# Substitutions in a minibinder against a family 3 carbonic anhydrase

The target is a family 3 carbonic anhydrase from Pseudomonadota.

Target sequence: MIYELDGIAPELAEDTWVAPDANLIGRVVLEAGASVWFGATLRGDNEEIRIGVGSNVQENSVFHTDMGYPLQVGRDCTIGHKAMLHGCTIGDGSLIGSGGDGAQWRADRAGVPESGPVR

Starting binder: GGNFYISREDAERIIDFAVKDKELRRLFREGSDEALREAFRFLRRKGVPVEAKNEKQRRRMRRIIGRHVMAHIRIYHPALAAAQ

Predicted complex (target, then binder):
Amino acid sequence: MIYELDGIAPELAEDTWVAPDANLIGRVVLEAGASVWFGATLRGDNEEIRIGVGSNVQENSVFHTDMGYPLQVGRDCTIGHKAMLHGCTIGDGSLIGSGGDGAQWRADRAGVPESGPVR
Amino acid sequence: GGNFYISREDAERIIDFAVKDKELRRLFREGSDEALREAFRFLRRKGVPVEAKNEKQRRRMRRIIGRHVMAHIRIYHPALAAAQ
């Protein structure tokens, strides 16, 4: 589902895909080849959420922003199931494990171990 | 948006096949149009009905799904992903 908020709608580049039950709200940008999978929610109501070229946002992940904290996911990233990201920058080629948490601090290095996955 | 349809169940089945079948995994890892066509031919024989409206959309479908499969393998089966 794609939702406009305050006159701003998500922008989807060519070759992107959003699962039917995923929710994109407001200031969300999907760059070429990015995909957002089942049950994920990207809520760009404060600052922009940007998903870089070819990045894969897996099932049930939740992305949100706060004022002054945009969320940027670089190219060729993998964001695992049920990841919860707030206003952070994820560097190119990063892998965020299942249940990863990047709330309002930097998780922006390729190959950086995130806080432990939820089991 | 979505120019093709895949159910959650079928997406999970595709991943399961790729985890269990070395040749299917190789095809997804290679990721060329021809490799992906062969991968989806295999999946059709296994009863996974993934539909798209035309050839342009079939190429998109194959690429998007293939990337998702390899993304899953990178997270949950890293030894299989490292075999590239």
């Amino acid at each position: 589902m794609i939702y406009e908020l305050d006159g701003i709608a998500p922008e989807l580049a060519e070759d992107t895909w959003v699962a039917p039950d995923a929710n994109l709200i407001g200031r969300v940008v999907l760059e070429a080849g990015a995909s957002v999978w089942f049950g994920a929610t990207l809520r760009g109501d404060n600052e922009e959420i940007r998903i870089g070229v070819g990045s894969n946002v897996q099932e049930n992940s939740v992305f949100h922003t706060d004022m002054g904290y945009p969320l940027q996911v670089g190219r060729d990233c993998t964001i695992g199931h049920k990841a919860m990201l707030h206003g952070c920058t994820i560097g190119d080629g990063s892998l965020i494990g299942s249940g990863g948490d990047g709330a309002q601090w930097r998780a922006d290095r390729a190959g950086v171990p995130e806080s432990g996955p939820v089991r | 948006g979505g120019n093709f349809y895949i159910s959650r169940e079928d997406a999970e089945r595709i991943i399961d096949f790729a985890v269990k079948d070395k040749e299917l995994r190789r095809l997804f890892r290679e990721g060329s149009d021809e490799a992906l066509r062969e991968a989806f031919r295999f999946l059709r024989r296994k009863g996974v009905p993934v539909e798209a409206k035309n050839e342009k959309q079939r190429r998109r479908m194959r690429r998007i799904i293939g990337r998702h499969v390899m993304a899953h393998i990178r997270i949950y089966h890293p030894a299989l992903a490292a075999a590239q």

Every complex described here is a computed model, so the binding outcomes are predictions rather than measurements.

## Round 1

What does leucine in place of the binder's Ile6 do to the interaction with the target?

Nothing notable; the predicted interaction holds. Leucine keeps this loop position's contact with target Trp17 and also reaches Trp37, but the extra hydrophobic contact brings no clear benefit. The starting design remains the running best.

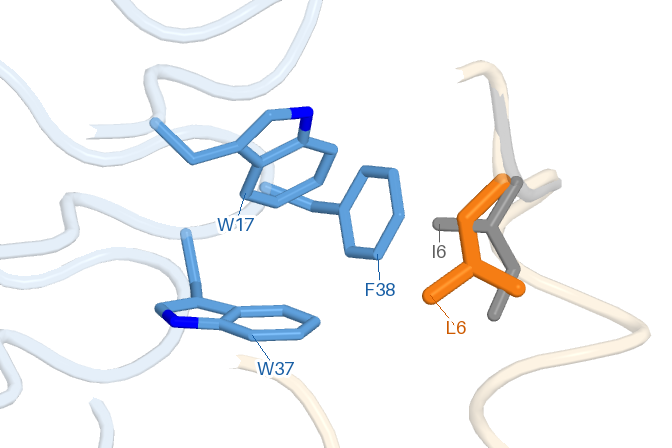
Leucine in place of Ile6 near target Trp17, Trp37 and Phe38, with the old side chain gray, the new one orange and target residues blue. The close-ups each come from a single predicted structure, whose polar contacts are dashed; the description keeps to bonds found in a majority of the models.

## Round 2

Does binding rise with lysine in place of Ala11, aspartate in place of Arg67, arginine in place of His68 and glutamate in place of Tyr76?

No, predicted binding stays flat, and none is kept. Binder Lys11 and Arg68 form salt bridges with target Glu59. However, position 68 gives up its hydrogen bonds to target Trp37 and Asn56, and Glu76 retains hydrogen bonds to target His81 and Ser98 without the ring's packing. Gains and losses may cancel.

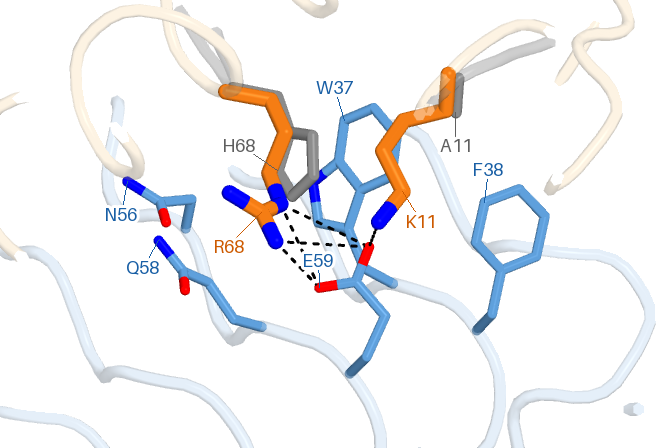
Arginine in place of His68 and lysine in place of Ala11, near target Trp37, Phe38 and Glu59.

## Round 3

Does the variant with threonine in place of Ile75 lose affinity?

No, modeled affinity is preserved. This helix 4 position trades packing against target Thr78 and Leu95 for a hydrogen bond to Gln58, apparently an even exchange. The running best is unchanged.

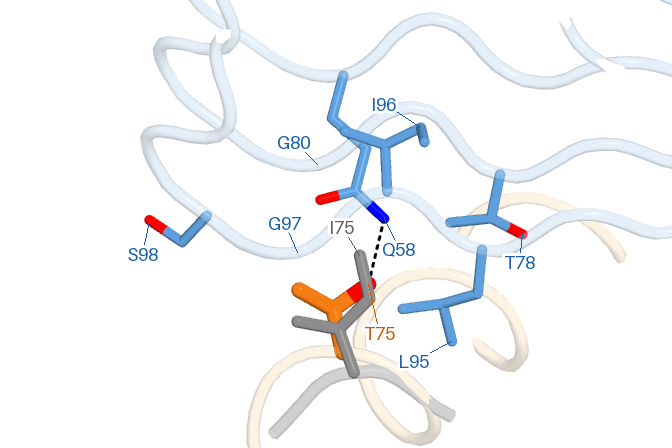
Threonine in place of Ile75, near target Gln58, Thr78 and Leu95.

## Round 4

What happens with glutamine in place of Asn3, leucine in place of Ile6, asparagine in place of Arg67 and leucine in place of Ile75?

The predicted interaction tightens, making this the running best. Binder Asn3 had no stable contact, whereas the longer glutamine lies against target Trp17 and hydrogen-bonds to the backbone of Thr16 and Val18. Position 67 shifts its hydrogen bond from the backbone of target Gly33 to that of Gly54, and Leu75 keeps isoleucine's partners. Leu6 alone made little difference, and the others cannot be credited separately.

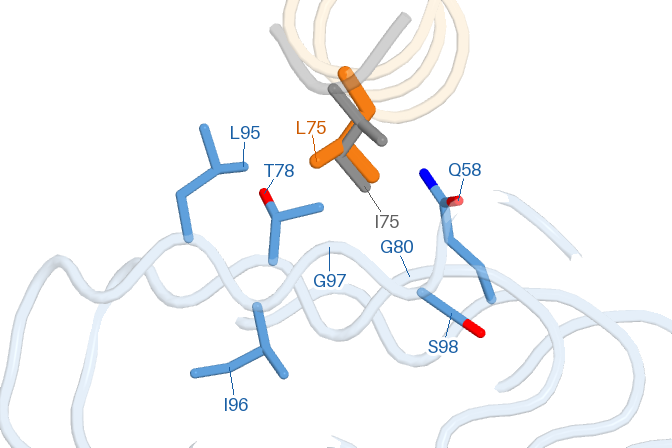
Leucine in place of Ile75, near target Thr78 and Leu95.

## Round 5

Does binding rise with phenylalanine in place of Ile65?

No, predicted binding falls sharply, and the substitution is dropped. Isoleucine only grazes target Trp37, while phenylalanine presses against it. Meanwhile binder Leu6 loses target Trp17, and binder Ile64 loses target Ser35, suggesting that the bulky ring displaces its neighbors.

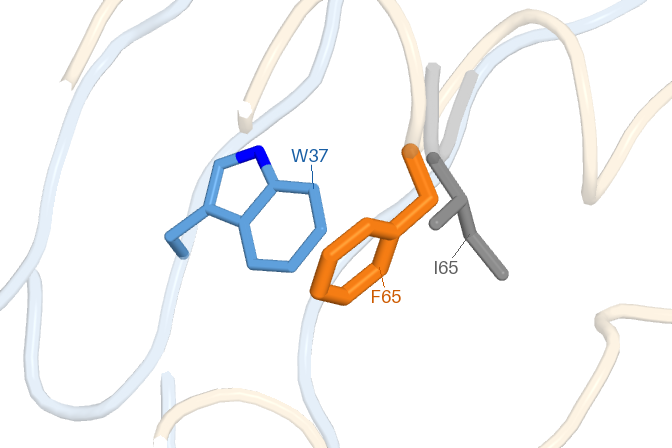
Phenylalanine in place of Ile65, beside target Trp37.

## Round 6

Is affinity lost with phenylalanine in place of Ala71 and histidine in place of Arg74?

Yes, computed affinity drops, and neither is kept. Binder Phe71 adds target Asn56 to its contact with Thr78, and His74, like the arginine, stays peripheral. Binder Asn67 loses its hydrogen bond, and Leu75 slips off target Leu95. A large ring at 71 may hold helix 4 away from the surface.

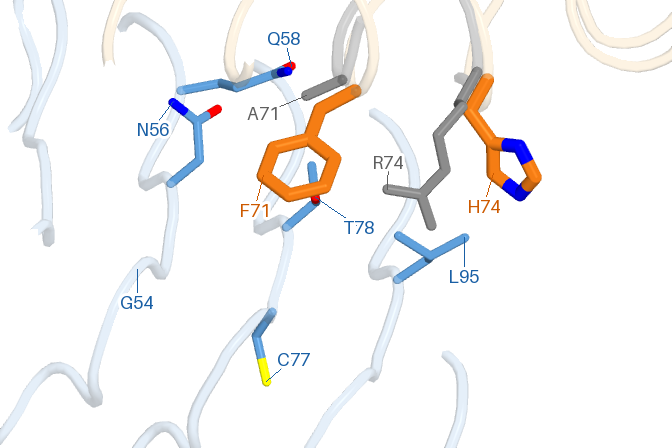
Phenylalanine in place of Ala71 and histidine in place of Arg74, near target Asn56, Thr78 and Leu95.

## Round 7

What is the effect of tyrosine in place of Leu6, valine in place of Ala11, tyrosine in place of Leu75 and leucine in place of Tyr76?

The modeled interaction loosens greatly, so the running best stands. Binder Val11 gains target Trp37, but Tyr6 loses leucine's close fit against the target's tryptophans, and Tyr75 leaves target Thr78 and Leu95 for Gly97. Leu76, with no hydroxyl, loses the hydrogen bonds to target Gln58 and His81. Any of these losses could contribute.

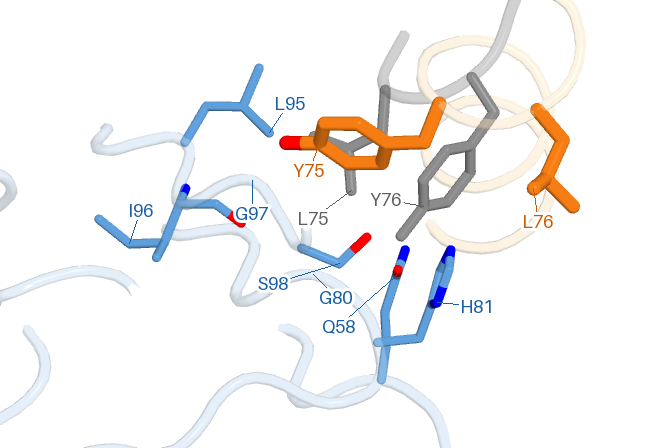
Tyrosine in place of Leu75 and leucine in place of Tyr76, near target His81, Leu95 and Gly97.

## Round 8

Does binding rise with methionine in place of Arg60 and aspartate in place of His72?

Yes, it is predicted to rise, and both join the running best. Binder Met60 still touches target Asp15, though without arginine's salt bridge. Binder His72 only brushed the target, whereas aspartate hydrogen-bonds to target His81. That bond is a plausible source of the gain, but the pair is not separated.

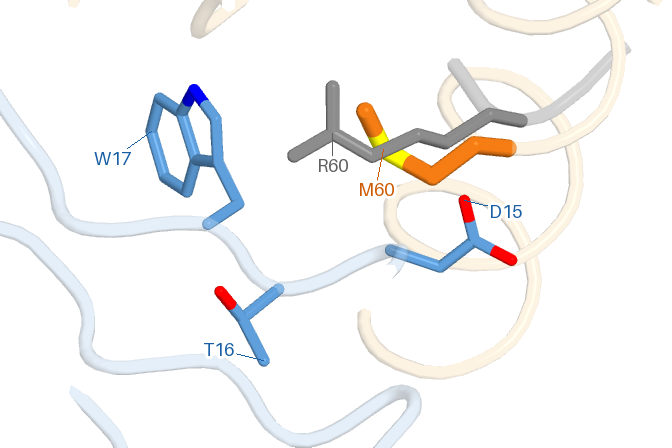
Methionine in place of Arg60, near target Asp15, Thr16 and Trp17.

## Round 9

Is affinity lost with asparagine in place of Leu6, valine in place of Ile64, phenylalanine in place of Ile65 and leucine in place of Asn67?

Yes, predicted affinity drops steeply, and all are discarded. The model cannot place this binder reliably, so its contacts are unknown. Phe65 was already costly alone. The other substitutions remove hydrophobic bulk beside target Trp17 and Trp37, along with the amide that bonded to target Gly54.

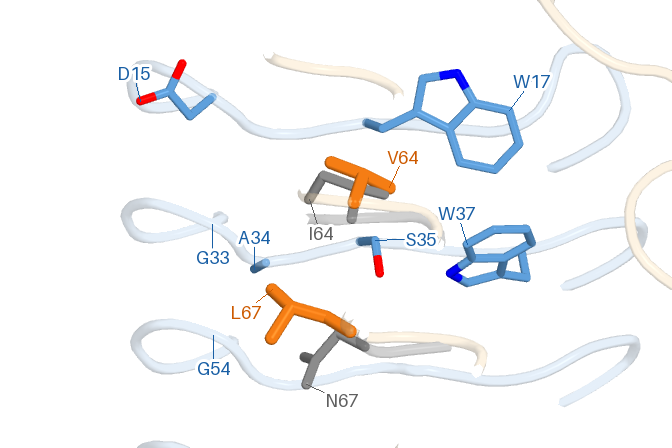
Valine in place of Ile64 and leucine in place of Asn67, near target Trp17, Trp37 and Gly54.

## Round 10

What follows from isoleucine in place of Phe4, glutamate in place of Arg8, glutamine in place of Leu75 and histidine in place of Tyr76?

The predicted interaction becomes much looser, and nothing carries forward. On helix 1, binder Glu8 replaces a salt bridge to target Asp21 with a pairing of like charges, probably repulsive. Binder Ile4 keeps only the backbone hydrogen bond to target Trp17. Binder Gln75 swaps packing for hydrogen bonds to target Gln58 and Ser98, while His76 loses tyrosine's hydrogen bonds.

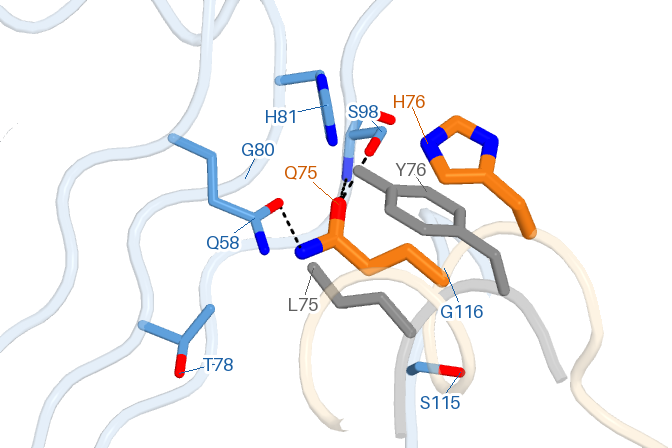
Glutamine in place of Leu75 and histidine in place of Tyr76, near target Gln58, His81 and Ser98.

## Round 11

Does binding rise with leucine in place of Gln3 and arginine in place of Asp72?

No, computed binding falls, and the running best stays. Leucine's side chain cannot hydrogen-bond to the target backbone as glutamine's did. Binder Arg72 exchanges target His81 for a salt bridge with Glu59, while binder Ile64 loses much of its packing. The new charge pair apparently does not cover these losses.

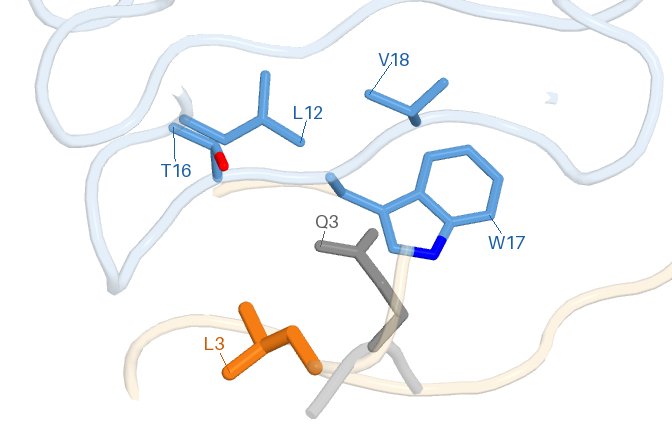
Leucine in place of Gln3, near target Thr16, Trp17 and Val18.

## Round 12

Is affinity lost with glutamine in place of Arg8 and phenylalanine in place of Ile65?

Yes, modeled affinity falls heavily, and both are dropped. Binder Gln8 still rests on target Phe38 but lacks the charge for a salt bridge with Asp21. With Phe65 against target Trp37, binder Leu6 again loses target Trp17. Phe65 could explain the outcome by itself, so the salt bridge's worth remains uncertain.

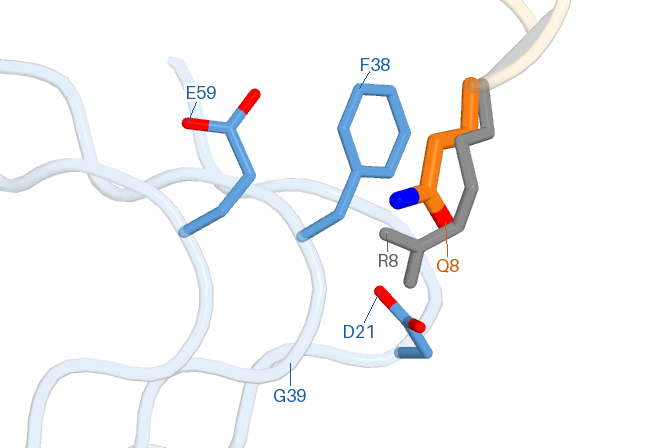
Glutamine in place of Arg8, near target Asp21 and Phe38.

## Round 13

What does glycine in place of Ala71 do to the interaction?

It tightens the predicted interaction and enters the running best. Losing the methyl group reduces contact with target Thr78, but binder His68 gains a backbone hydrogen bond to target Gln58, and binder Leu75 reaches target Ile96. Although some other contacts lapse, helix 4 may now seat more closely, which also fits the result with phenylalanine here.

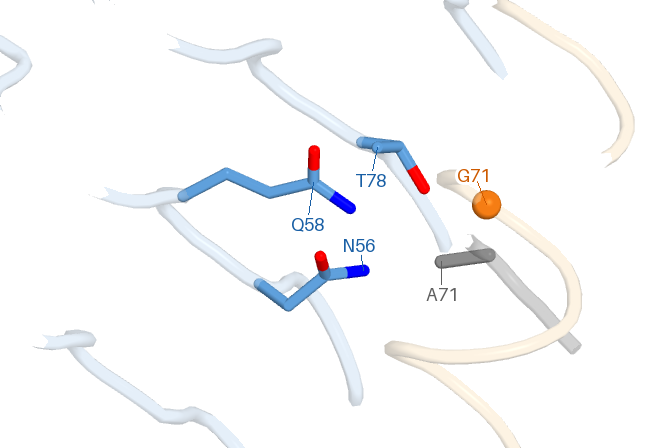
Glycine in place of Ala71, near target Asn56, Gln58 and Thr78.

## Round 14

Does binding rise with leucine in place of Phe4, tryptophan in place of Arg8, tyrosine in place of His68 and aspartate in place of Tyr76?

No, predicted binding falls steeply, and none is retained. No dependable binding arrangement emerges, so contacts cannot explain the result. The replaced side chains had engaged target Trp17, Asp21, Glu59 and His81, so much of the interface is disturbed at once.

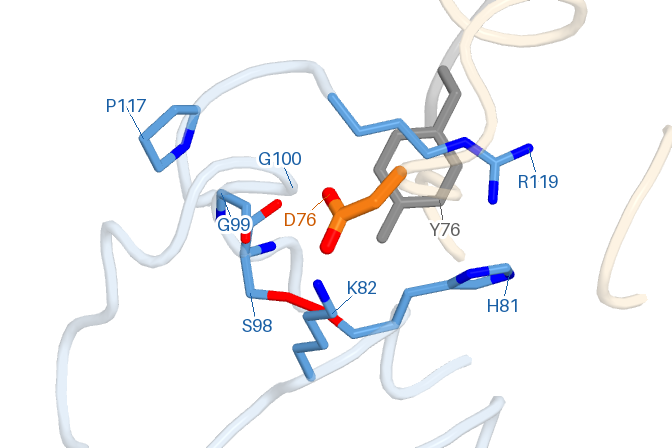
Aspartate in place of Tyr76, with the variant laid onto the earlier design's pose, near target His81, Ser98 and Arg119.

## Round 15

Is affinity lost with tyrosine in place of Gly1 and arginine in place of Leu75?

Yes, some predicted affinity is lost, and the running best stands. Binder Tyr1 adds contacts with target Met1, Ile2 and Val18. Binder Arg75 keeps target Leu95 and bonds to the backbone of Gly97, but leaves Thr78 and Ile96. A long, charged side chain may suit this largely hydrophobic patch poorly.

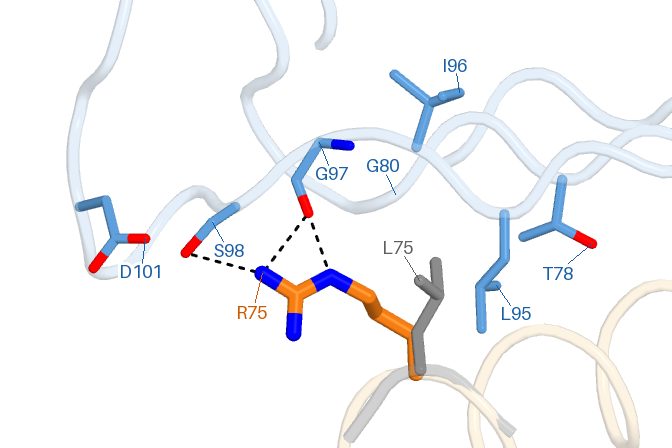
Arginine in place of Leu75, near target Leu95, Ile96 and Gly97.

## Round 16

What does valine in place of Ala52 do to the interaction?

The computed interaction loosens markedly, and alanine stays. Neither side chain at this loop position makes lasting contact with the target, and the only reported change is binder Leu75 losing target Ile96. That hardly explains so large a drop; the branched side chain may disturb the binder's own fold.

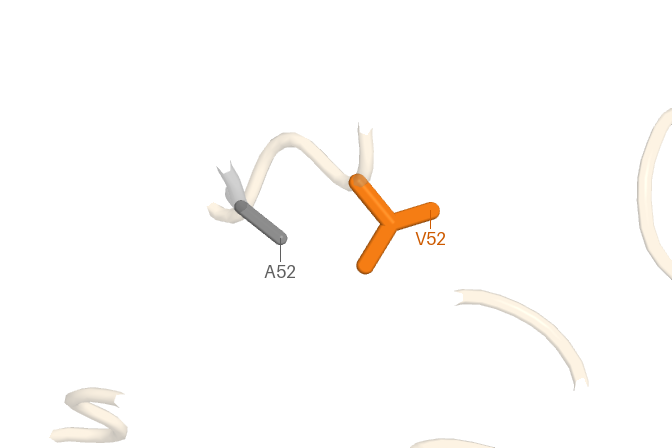
Valine in place of Ala52, with no target residue close enough to draw.

## Round 17

Does binding rise with proline in place of Phe4, arginine in place of Pro49 and alanine in place of Met60?

Yes, modeled binding rises, giving a new running best. Binder Pro4 preserves both the packing and the backbone hydrogen bond with target Trp17, and may stiffen the loop. Binder Ala60 still touches target Asp15, and Met61 now meets target Trp17. Position 49 remains off the interface. No single substitution can be credited.

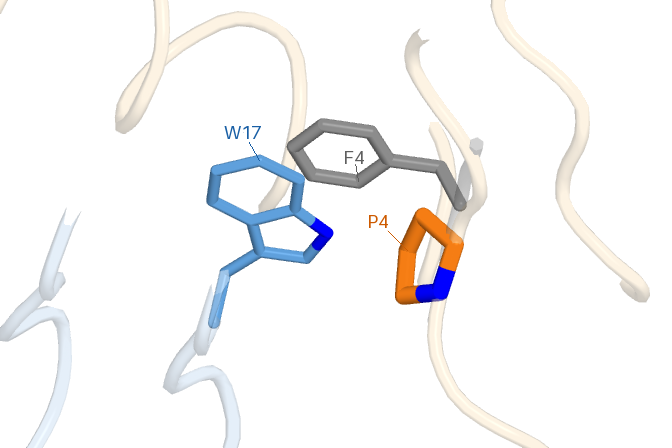
Proline in place of Phe4, beside target Trp17.

## Round 18

Is affinity lost with methionine in place of Arg8, valine in place of Ile65 and phenylalanine in place of Leu75?

Yes, predicted affinity declines, and these are not kept. Binder Met8 retains target Phe38 but forfeits the salt bridge to Asp21, while Val65 only skims target Trp37, as isoleucine did. Binder Phe75 shifts from target Leu95 toward Ala103, and binder Tyr76 loses its hydrogen bond to target Ser98.

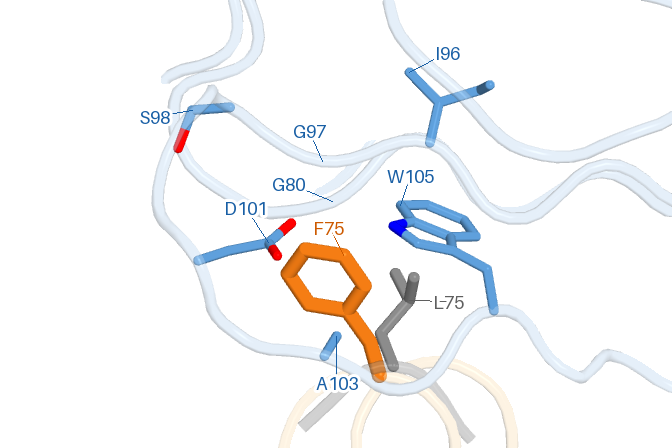
Phenylalanine in place of Leu75, near target Ile96, Gly97 and Ala103.

## The resulting design

The best design comes from round 17 and is predicted to bind far better than the start, with a confidently modeled interface. Its substituted residues are Gln3, Pro4, Leu6, Arg49, Ala60, Asn67, Gly71, Asp72 and Leu75.

Final binder: GGQPYLSREDAERIIDFAVKDKELRRLFREGSDEALREAFRFLRRKGVRVEAKNEKQRRAMRRIIGNHVMGDIRLYHPALAAAQ

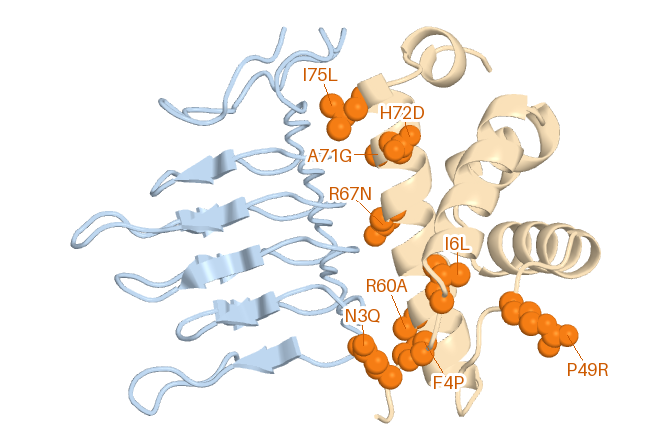
The whole final complex, with the target pale blue, the binder pale orange and side chains that differ from the start as orange spheres.

## What this target wants from a binder

The predictions favor compact hydrophobic packing around target Trp17 and Trp37, supplied by binder Pro4, Leu6, Met61 and Ile64, with Gln3 bonding to the neighboring target backbone. They also favor arginine at binder position 8, meeting target Asp21 and Phe38, although it was only ever replaced alongside other substitutions.

Along helix 4, the favored binder has asparagine at 67 for the backbone of target Gly54, glycine at 71 and a medium-sized side chain such as leucine at 75, beside target Leu95. Binder His68 hydrogen-bonds to target Glu59, while Asp72 and Tyr76 engage target His81. Binder position 60 does not appear to need a positive charge.

The clearest things to avoid in the binder are phenylalanine at 65 and valine at 52, each predicted to be very costly alone. Combined substitutions also argue, less firmly, against a ring at 71, a large side chain at 75 and a negative charge at 8.